# A minibinder against putative enoyl-CoA hydratase 1

The starting design was a helical minibinder of 65 residues that laid its second and third helices against a loop-rich surface of putative enoyl-CoA hydratase 1. All structures and outcomes described here are computed predictions, plausible but not verified by measurement.

Target sequence: MRVFTSLDEVAEAAGQELGTSDWVEIDQQRVDTFAEATGDHQWIHVDVERAKDGPFGGTIAHGYLTLSLVPWLGSSVFSFDTPGAKLNYGVNKVRFPSPVLVGSRIRATVTLGEVTDIAAGKQATVRYTIEIEGAAKPACVAESVVLLLTD

Starting binder: QSAEEILKDFTDFFLKKLREYDDDEDAEELAEELYDFFLKKLENGENDEKVLQNFFDYFDWLFFN

Computed backbone of the complex, before any changes:
């Protein structure tokens, strides 16, 4: 696990790969819970019997579910233990190259991107590549933007 | 217009739009995989309207998640 204790440490690590998380399973219960929370009950995600006859042989996770797991997957890879507030400012480019078949395992490889000065501290980009066990293409490639404020 | 023509015309239009925006090669490949899968369903005599609806449902996920 990579731990940053100052804004200077974060800036010095710009461009570095920070590590890879453990595998986690995406099960139907998680997908069903996400469908309920978001109101997206499209049959391709929740209708197990119908999806068996589909192009992927089973239900698939929402792309937004995979994206929403980024903070959880990243939490075992690195930590910004810097003294000021940390704000999830947004996301930049997000892509979903391959569907996540329910029952698959995923994991994240995390890279620190650019770190730039702002009036209240620093802005960092964090890149995530979410891979699917046994698949040639990732489930998700995403770049998050975090503000690391001075206290 | 036949269901096969609708599948092809929509897929071709979509691939053209992807290329105009410095496209995602993975999205192109997945779109072609969906096209091939549902074309086989039509060729096997499955109901045209149901096949088209399922095709658009997966395409909608592909591009809007």
């Amino acid at each position: 696990m990579r731990v940053f204790t100052s804004l200077d440490e974060v800036a010095e690590a710009a461009g570095q790969e920070l590590g890879t998380s453990d595998w986690v399973e995406i099960d139907q219960q998680r997908v069903d819970t996400f469908a309920e929370a978001t109101g997206d009950h499209q049959w391709i995600h929740v209708d197990v019997e119908r999806a068996k006859d589909g192009p992927f042989g089973g239900t698939i996770a929402h792309g937004y579910l995979t994206l929403s797991l980024v903070p959880w997957l990243g939490s075992s890879v690195f930590s910004f233990d810097t003294p000021g507030a940390k704000l999830n400012y947004g996301v930049n480019k997000v892509r979903f190259p391959s569907p996540v078949l329910v029952g698959s395992r995923i994991r994240a490889t995390v890279t620190l991107g650019e770190v730039t000065d702002i009036a209240a501290g620093k802005q960092a980009t964090v890149r995530y590549t979410i891979e699917i066990e046994g698949a040639a293409k990732p489930a998700c490639v995403a770049e998050s933007v975090v503000l690391l404020l001075t206290d | 217009q036949s269901a096969e023509e609708i599948l092809k015309d929509f897929t071709d239009f979509f691939l053209k739009k992807l290329r105009e925006y410095d496209d995602d090669e993975d999205a192109e490949e997945l779109a072609e995989e969906l096209y091939d899968f549902f074309l086989k369903k039509l060729e096997n005599g499955e109901n045209d309207e149901k096949v088209l609806q399922n095709f658009f449902d997966y395409f909608d996920w592909l591009f809007f998640n």

At the centre, binder Leu34, Phe37, Phe38 and Tyr58 gathered around target Pro55. Tyr58 also met target Trp43, Ile44 and Phe56, while binder Trp61 lay against target Ile44, His45, Ile60 and Pro99. On one flank, binder Asp24 paired with target Arg95, and binder Asp26 and Glu29 with target Lys137. On the other, binder Lys41, Asn54 and Asp57 hydrogen-bonded to target Asp53, Arg50 and Trp43, respectively.

Each candidate was made from, and compared with, the best design so far, called the reference.

## The polar flanks and the C-terminus

In terms of predicted binding, combining D26W, K41N and D57H was a large step backward from the reference. The edits removed the binder's Asp26 and Lys41 salt bridges to target Lys137 and Asp53, along with the carboxylate that bonded to target Trp43. The candidate could not be placed reliably on the target, and no single edit could be blamed.

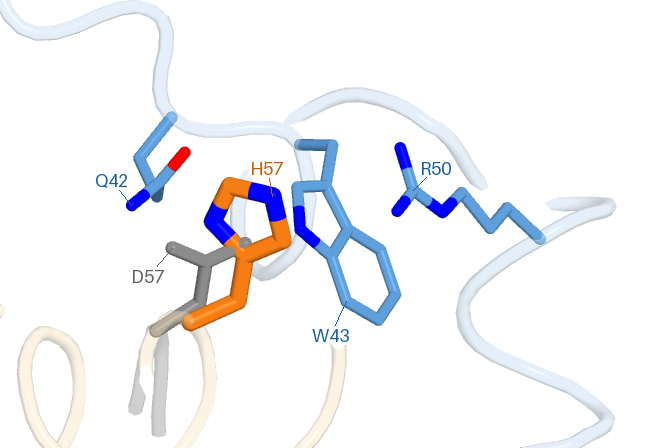
D57H near target Gln42, Trp43 and Arg50, overlaid on the earlier pose, with the old side chain gray, the new one orange and target residues blue. Throughout, dashed lines are the polar contacts of just the one model drawn; the text counts only contacts that most of the models share.

Binding was computed for D26F alone, which hurt it. Phenylalanine still rested on target Pro97 and Lys137 from the start of helix 2, but could not pair with the lysine's charge. Nonpolar contact apparently did not repay the lost salt bridge.

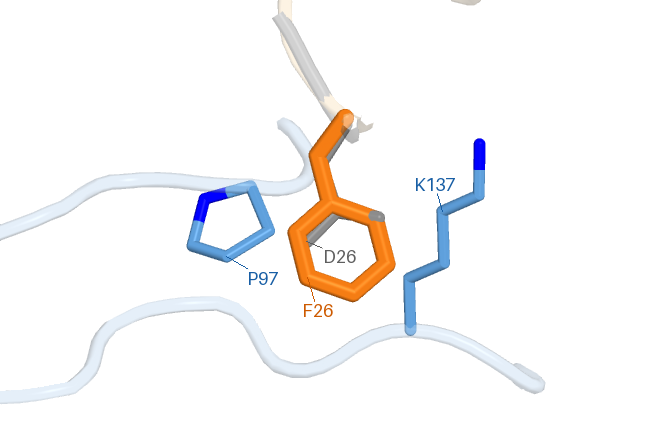
D26F beside target Pro97 and Lys137.

N65Q left the design a stronger predicted binder and was carried forward. The terminal residue kept its contact with target Phe96 and gained a backbone-to-backbone hydrogen bond with target Gly63, while binder Trp61 reached target Phe56. Since the new bond involved only main-chain atoms, the longer side chain probably helped indirectly, by changing how the terminus settled.

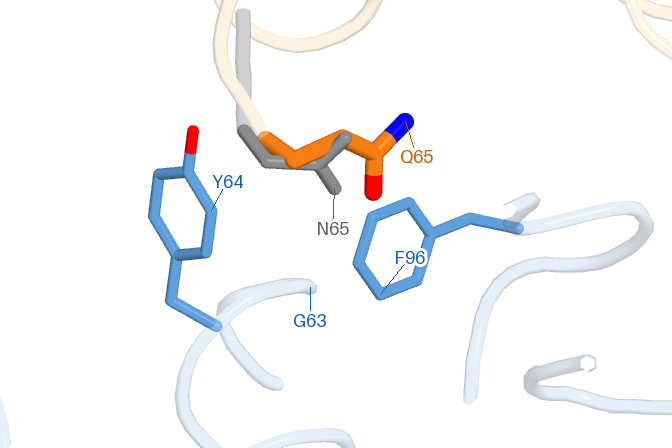
N65Q with target Gly63, Tyr64 and Phe96.

F37W with N54Y presumably made the binder inferior to the reference in modelled binding. Binder Trp37 extended onto target Asp53, whose backbone lost its hydrogen bond from binder Lys41. Binder Tyr54 lay against target Trp43 and Arg50 without the bond that asparagine had made to the arginine. The larger rings seemed to add contact at the expense of polar interactions.

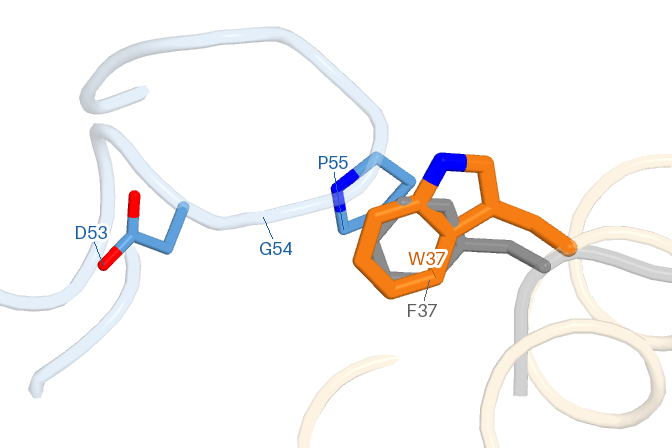
F37W beside target Asp53, Gly54 and Pro55.

According to the prediction, the D26S variant bound less well than the reference. Serine still touched target Pro97 but offered target Lys137 a neutral hydrogen bond in place of a salt bridge, and binder Asp57 lost contact with target Gln42. Together with D26F, this suggested that aspartate's well-placed charge mattered.

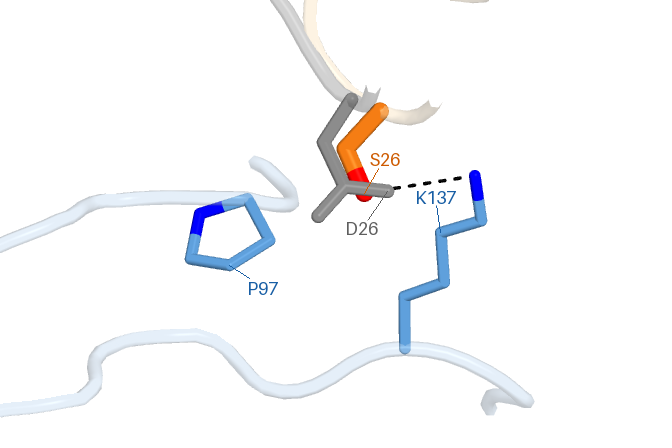
D26S with target Pro97 and Lys137.

Predicted affinity after F37W and D57Q stood far below that of the reference. Binder Trp37 again reached target Asp53, and binder Lys41 again lost its backbone partner. On helix 3, Gln57 still touched target Trp43 but gave up the hydrogen bond to it and the contact with target Gln42. The indole NH may favor a carboxylate partner, although D57Q was not tested alone.

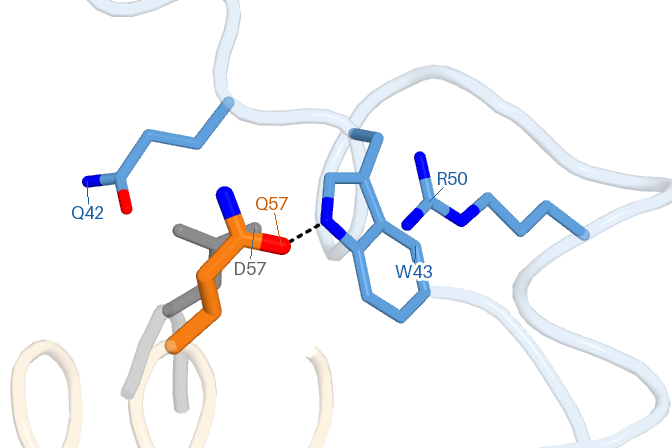
D57Q near target Gln42, Trp43 and Arg50.

## The aromatic centre and its rim

For modelled binding, N54W, Y58M and F64M together were a major setback, and no dependable pose emerged. Binder Phe64 had only grazed target Tyr64. The likelier costs were the bond from binder Asn54 to target Arg50 and the broad packing of binder Tyr58, whose flat ring a flexible methionine would imitate poorly.

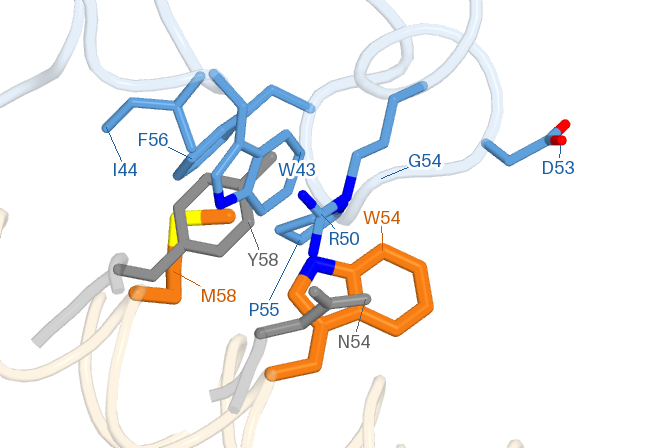
Y58M and N54W with target Trp43, Ile44, Arg50, Pro55 and Phe56.

Y58L was evaluated by itself and severely hurt predicted binding. Tyrosine had spanned Trp43 and Ile44 on a target helix and Pro55 and Phe56 on the neighboring loop. With leucine, the binder had no well-defined position. Hydrophobicity was evidently not enough, perhaps because a short, branched side chain could not reach both surfaces.

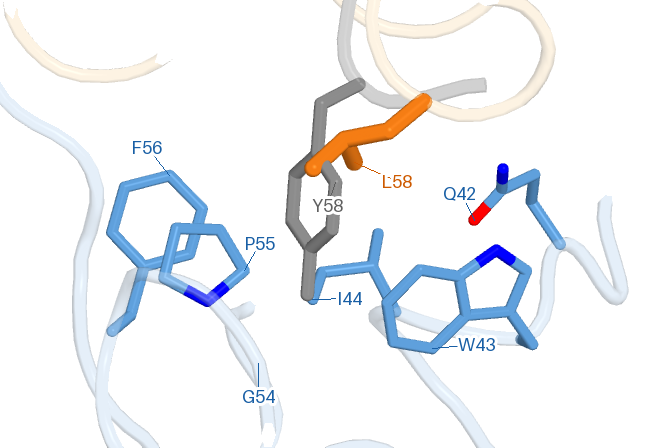
Y58L among target Trp43, Ile44, Pro55 and Phe56.

F37H with N54D left a much weaker binder in the prediction. Binder His37 kept its packing on target Gly54 and Pro55 and bonded to the backbone of target Asp53, while binder Asp54 formed a salt bridge with target Arg50. Elsewhere, binder Trp61 exchanged target Phe56 for His45, binder Asp22 lost a salt bridge to target Arg95, and binder Asp57 left target Gln42. These mixed changes did not readily explain so large a decline.

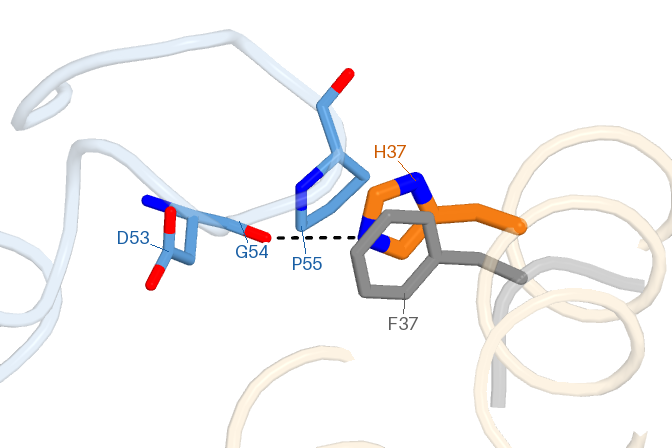
F37H beside target Asp53, Gly54 and Pro55.

F64H and Q65F were expected to make the binder far inferior to the reference. Neither new residue held a lasting contact, so the terminus lost its hydrogen bond to target Gly63 and its packing against target Phe96. Binder Gln65 had more to lose than Phe64, but their effects were not separated.

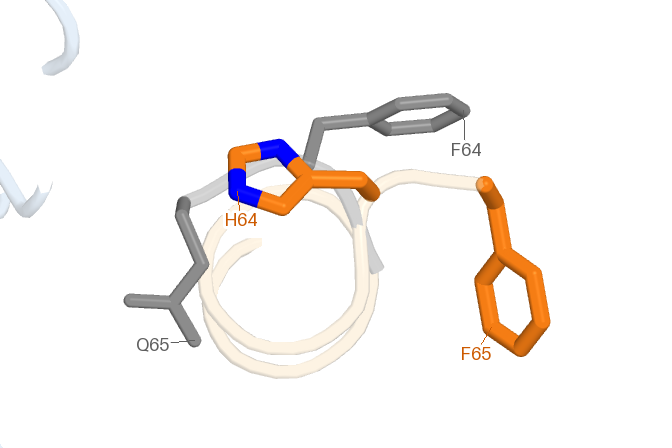
Q65F and F64H, with the old binder overlaid on the new pose.

According to the prediction, the variant carrying D26E and N54L bound far worse than the reference, and its placement was uncertain. Glutamate preserved the charge facing target Lys137 but lengthened its reach, while leucine could not hydrogen-bond to target Arg50. Either change, or both, could have been responsible.

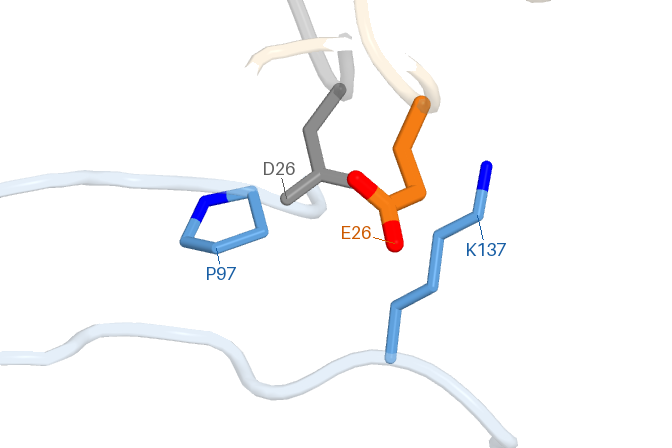
D26E with target Pro97 and Lys137.

## Helix 2 and the target's proline-bearing loops

Computed affinity after F14Y, E33Y and N54D stood above that of the reference, and all three edits were kept. Binder Glu33 had made no persistent contact, whereas Tyr33 lay on target Pro55 and Phe56 and hydrogen-bonded to the proline's backbone. Aromatic rings stack well on proline, and tyrosine adds a donor for an exposed carbonyl. Binder Asp54 stayed against target Trp43 and turned the hydrogen bond with target Arg50 into a salt bridge, although binder Lys50 now brought a like charge near that arginine. Binder Tyr14, on helix 1, stayed out of the interface. The gain plausibly came from position 33, position 54 or both, though N54D had also appeared in the poor F37H candidate.

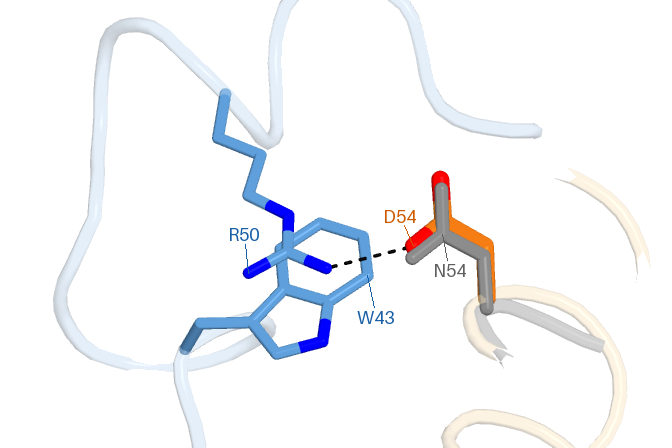
N54D with target Trp43 and Arg50.

In terms of predicted binding, D23P with L30M was an improvement, and it became the reference. Binder Met30 touched target Phe56 and Pro99, as leucine had, and binder Pro23 only brushed target Arg95. Binder Leu34 and Gln65 lost packing against target Phe56 and Gly63, respectively. The contacts did not explain the gain, although proline may have stiffened the loop before helix 2, or methionine may have fitted more closely.

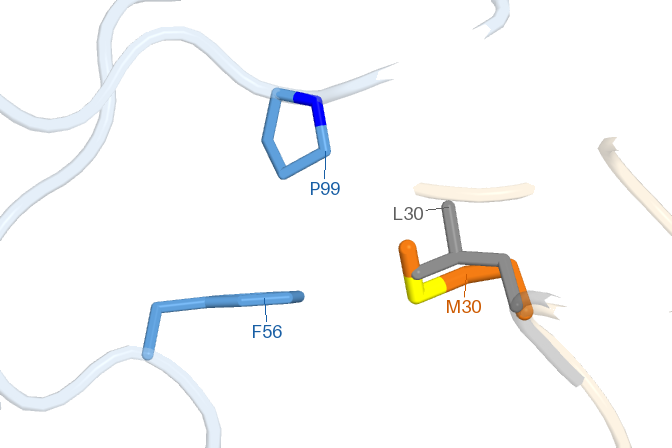
L30M beside target Phe56 and Pro99.

Binding was modelled for L34M, F37V and Y58K, which hurt it greatly and left no trustworthy pose. All three original side chains had enclosed target Pro55. The edits stripped aromatic surface from this cluster and put a charge in it, and the result was consistent with the earlier cost of replacing binder Tyr58 alone.

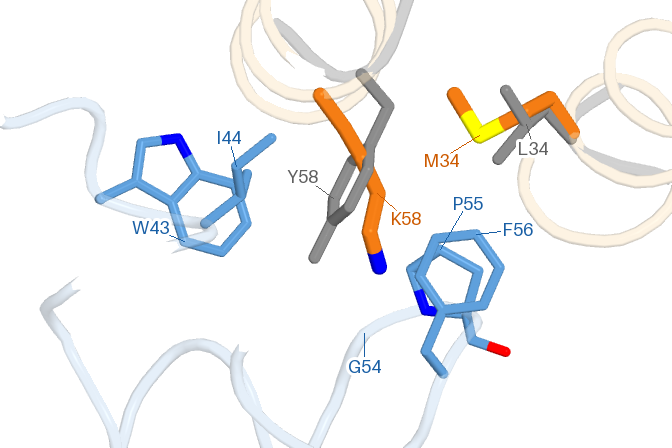
Y58K and L34M overlaid on the earlier pose, with target Trp43, Ile44, Gly54, Pro55 and Phe56.

## The binder's outer surface and contact face

E32Q, D54N and Q65N left a weaker predicted binder. Binder position 32 made no lasting target contact in either form. The other edits restored starting residues: the salt bridge to target Arg50 reverted to a hydrogen bond, and the backbone bond to target Gly63 disappeared. This agreed with the earlier benefit of N65Q but did not isolate the value of binder Asp54.

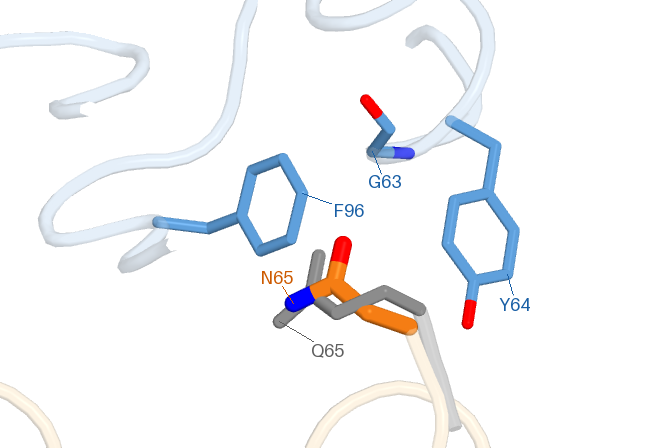
Q65N with target Gly63, Tyr64 and Phe96.

Y35A, D36N and F55Y presumably put the binder on par with the reference in computed binding, and were not kept. None of these positions engaged the target steadily before or after. Binder Leu34 regained contact with target Phe56, without evident benefit.

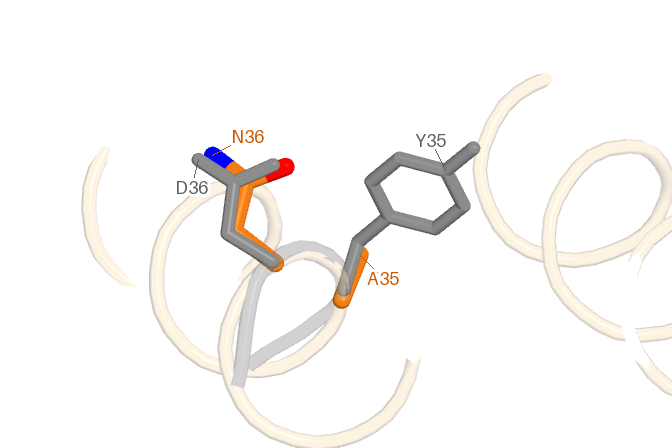
Y35A and D36N on the binder's second helix.

According to the prediction, the variant with F13S and N47D bound much like the reference, which was retained. These binder positions, in helix 1 and the loop before helix 3, lay outside the interface, which probably explained why changes of size and charge mattered so little.

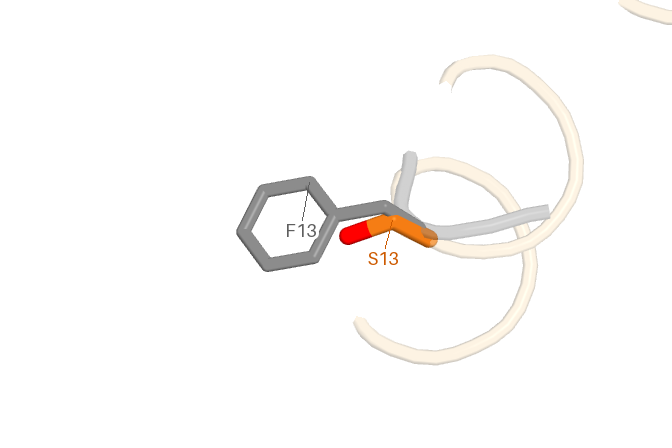
F13S on the binder's first helix.

Expected affinity after M30F, L34Y and Y58L stood far below that of the reference, with no reliable binding geometry. The new rings may have crowded target Pro55, Phe56 and Pro99, but Y58L alone had already been highly damaging, so their own effect remained unknown.

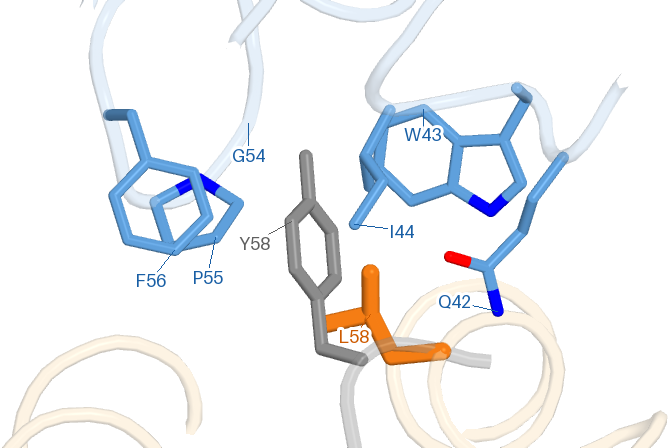
Y58L with target Gln42, Trp43, Ile44, Gly54, Pro55 and Phe56.

## The interface as a whole

The best design carried F14Y, D23P, L30M, E33Y, N54D and N65Q. It was predicted to bind far better than the starting design, and its interface was modelled with confidence.

Final binder: QSAEEILKDFTDFYLKKLREYDPDEDAEEMAEYLYDFFLKKLENGENDEKVLQDFFDYFDWLFFQ

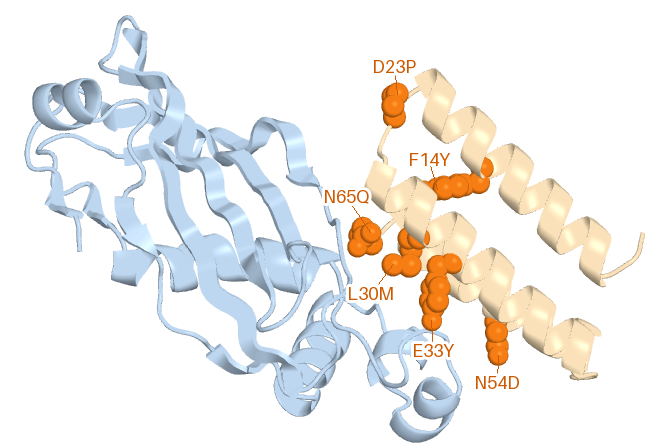
The final complex, with the target pale blue, the binder pale orange and the side chains that differ from the start as orange spheres.

The predictions favored a largely aromatic centre around target Pro55. Binder Tyr58, linking that loop to target Trp43 and Ile44, had the clearest support. It was accompanied by binder Tyr33, Leu34, Phe37 and Phe38 around the proline, and by the nonpolar Met30 and Trp61 over target Phe56 and Pro99.

Around this centre they favored complementary polar groups: binder Asp22 and Asp24 for target Arg95, binder Asp26 and Glu29 for target Lys137, binder Asp54 for target Arg50, and binder Asp57 for target Trp43. Binder Lys41 and Gln65 engaged the target backbone at Asp53 and Gly63.

The clearest changes to avoid were loss of the ring at binder position 58 and loss of the charge at position 26. Candidates that replaced binder Phe37 or Asp57, or put a large hydrophobic residue at 54 or 65, also fared poorly, though always with other edits present. Candidates edited only outside the interface left predicted binding about the same.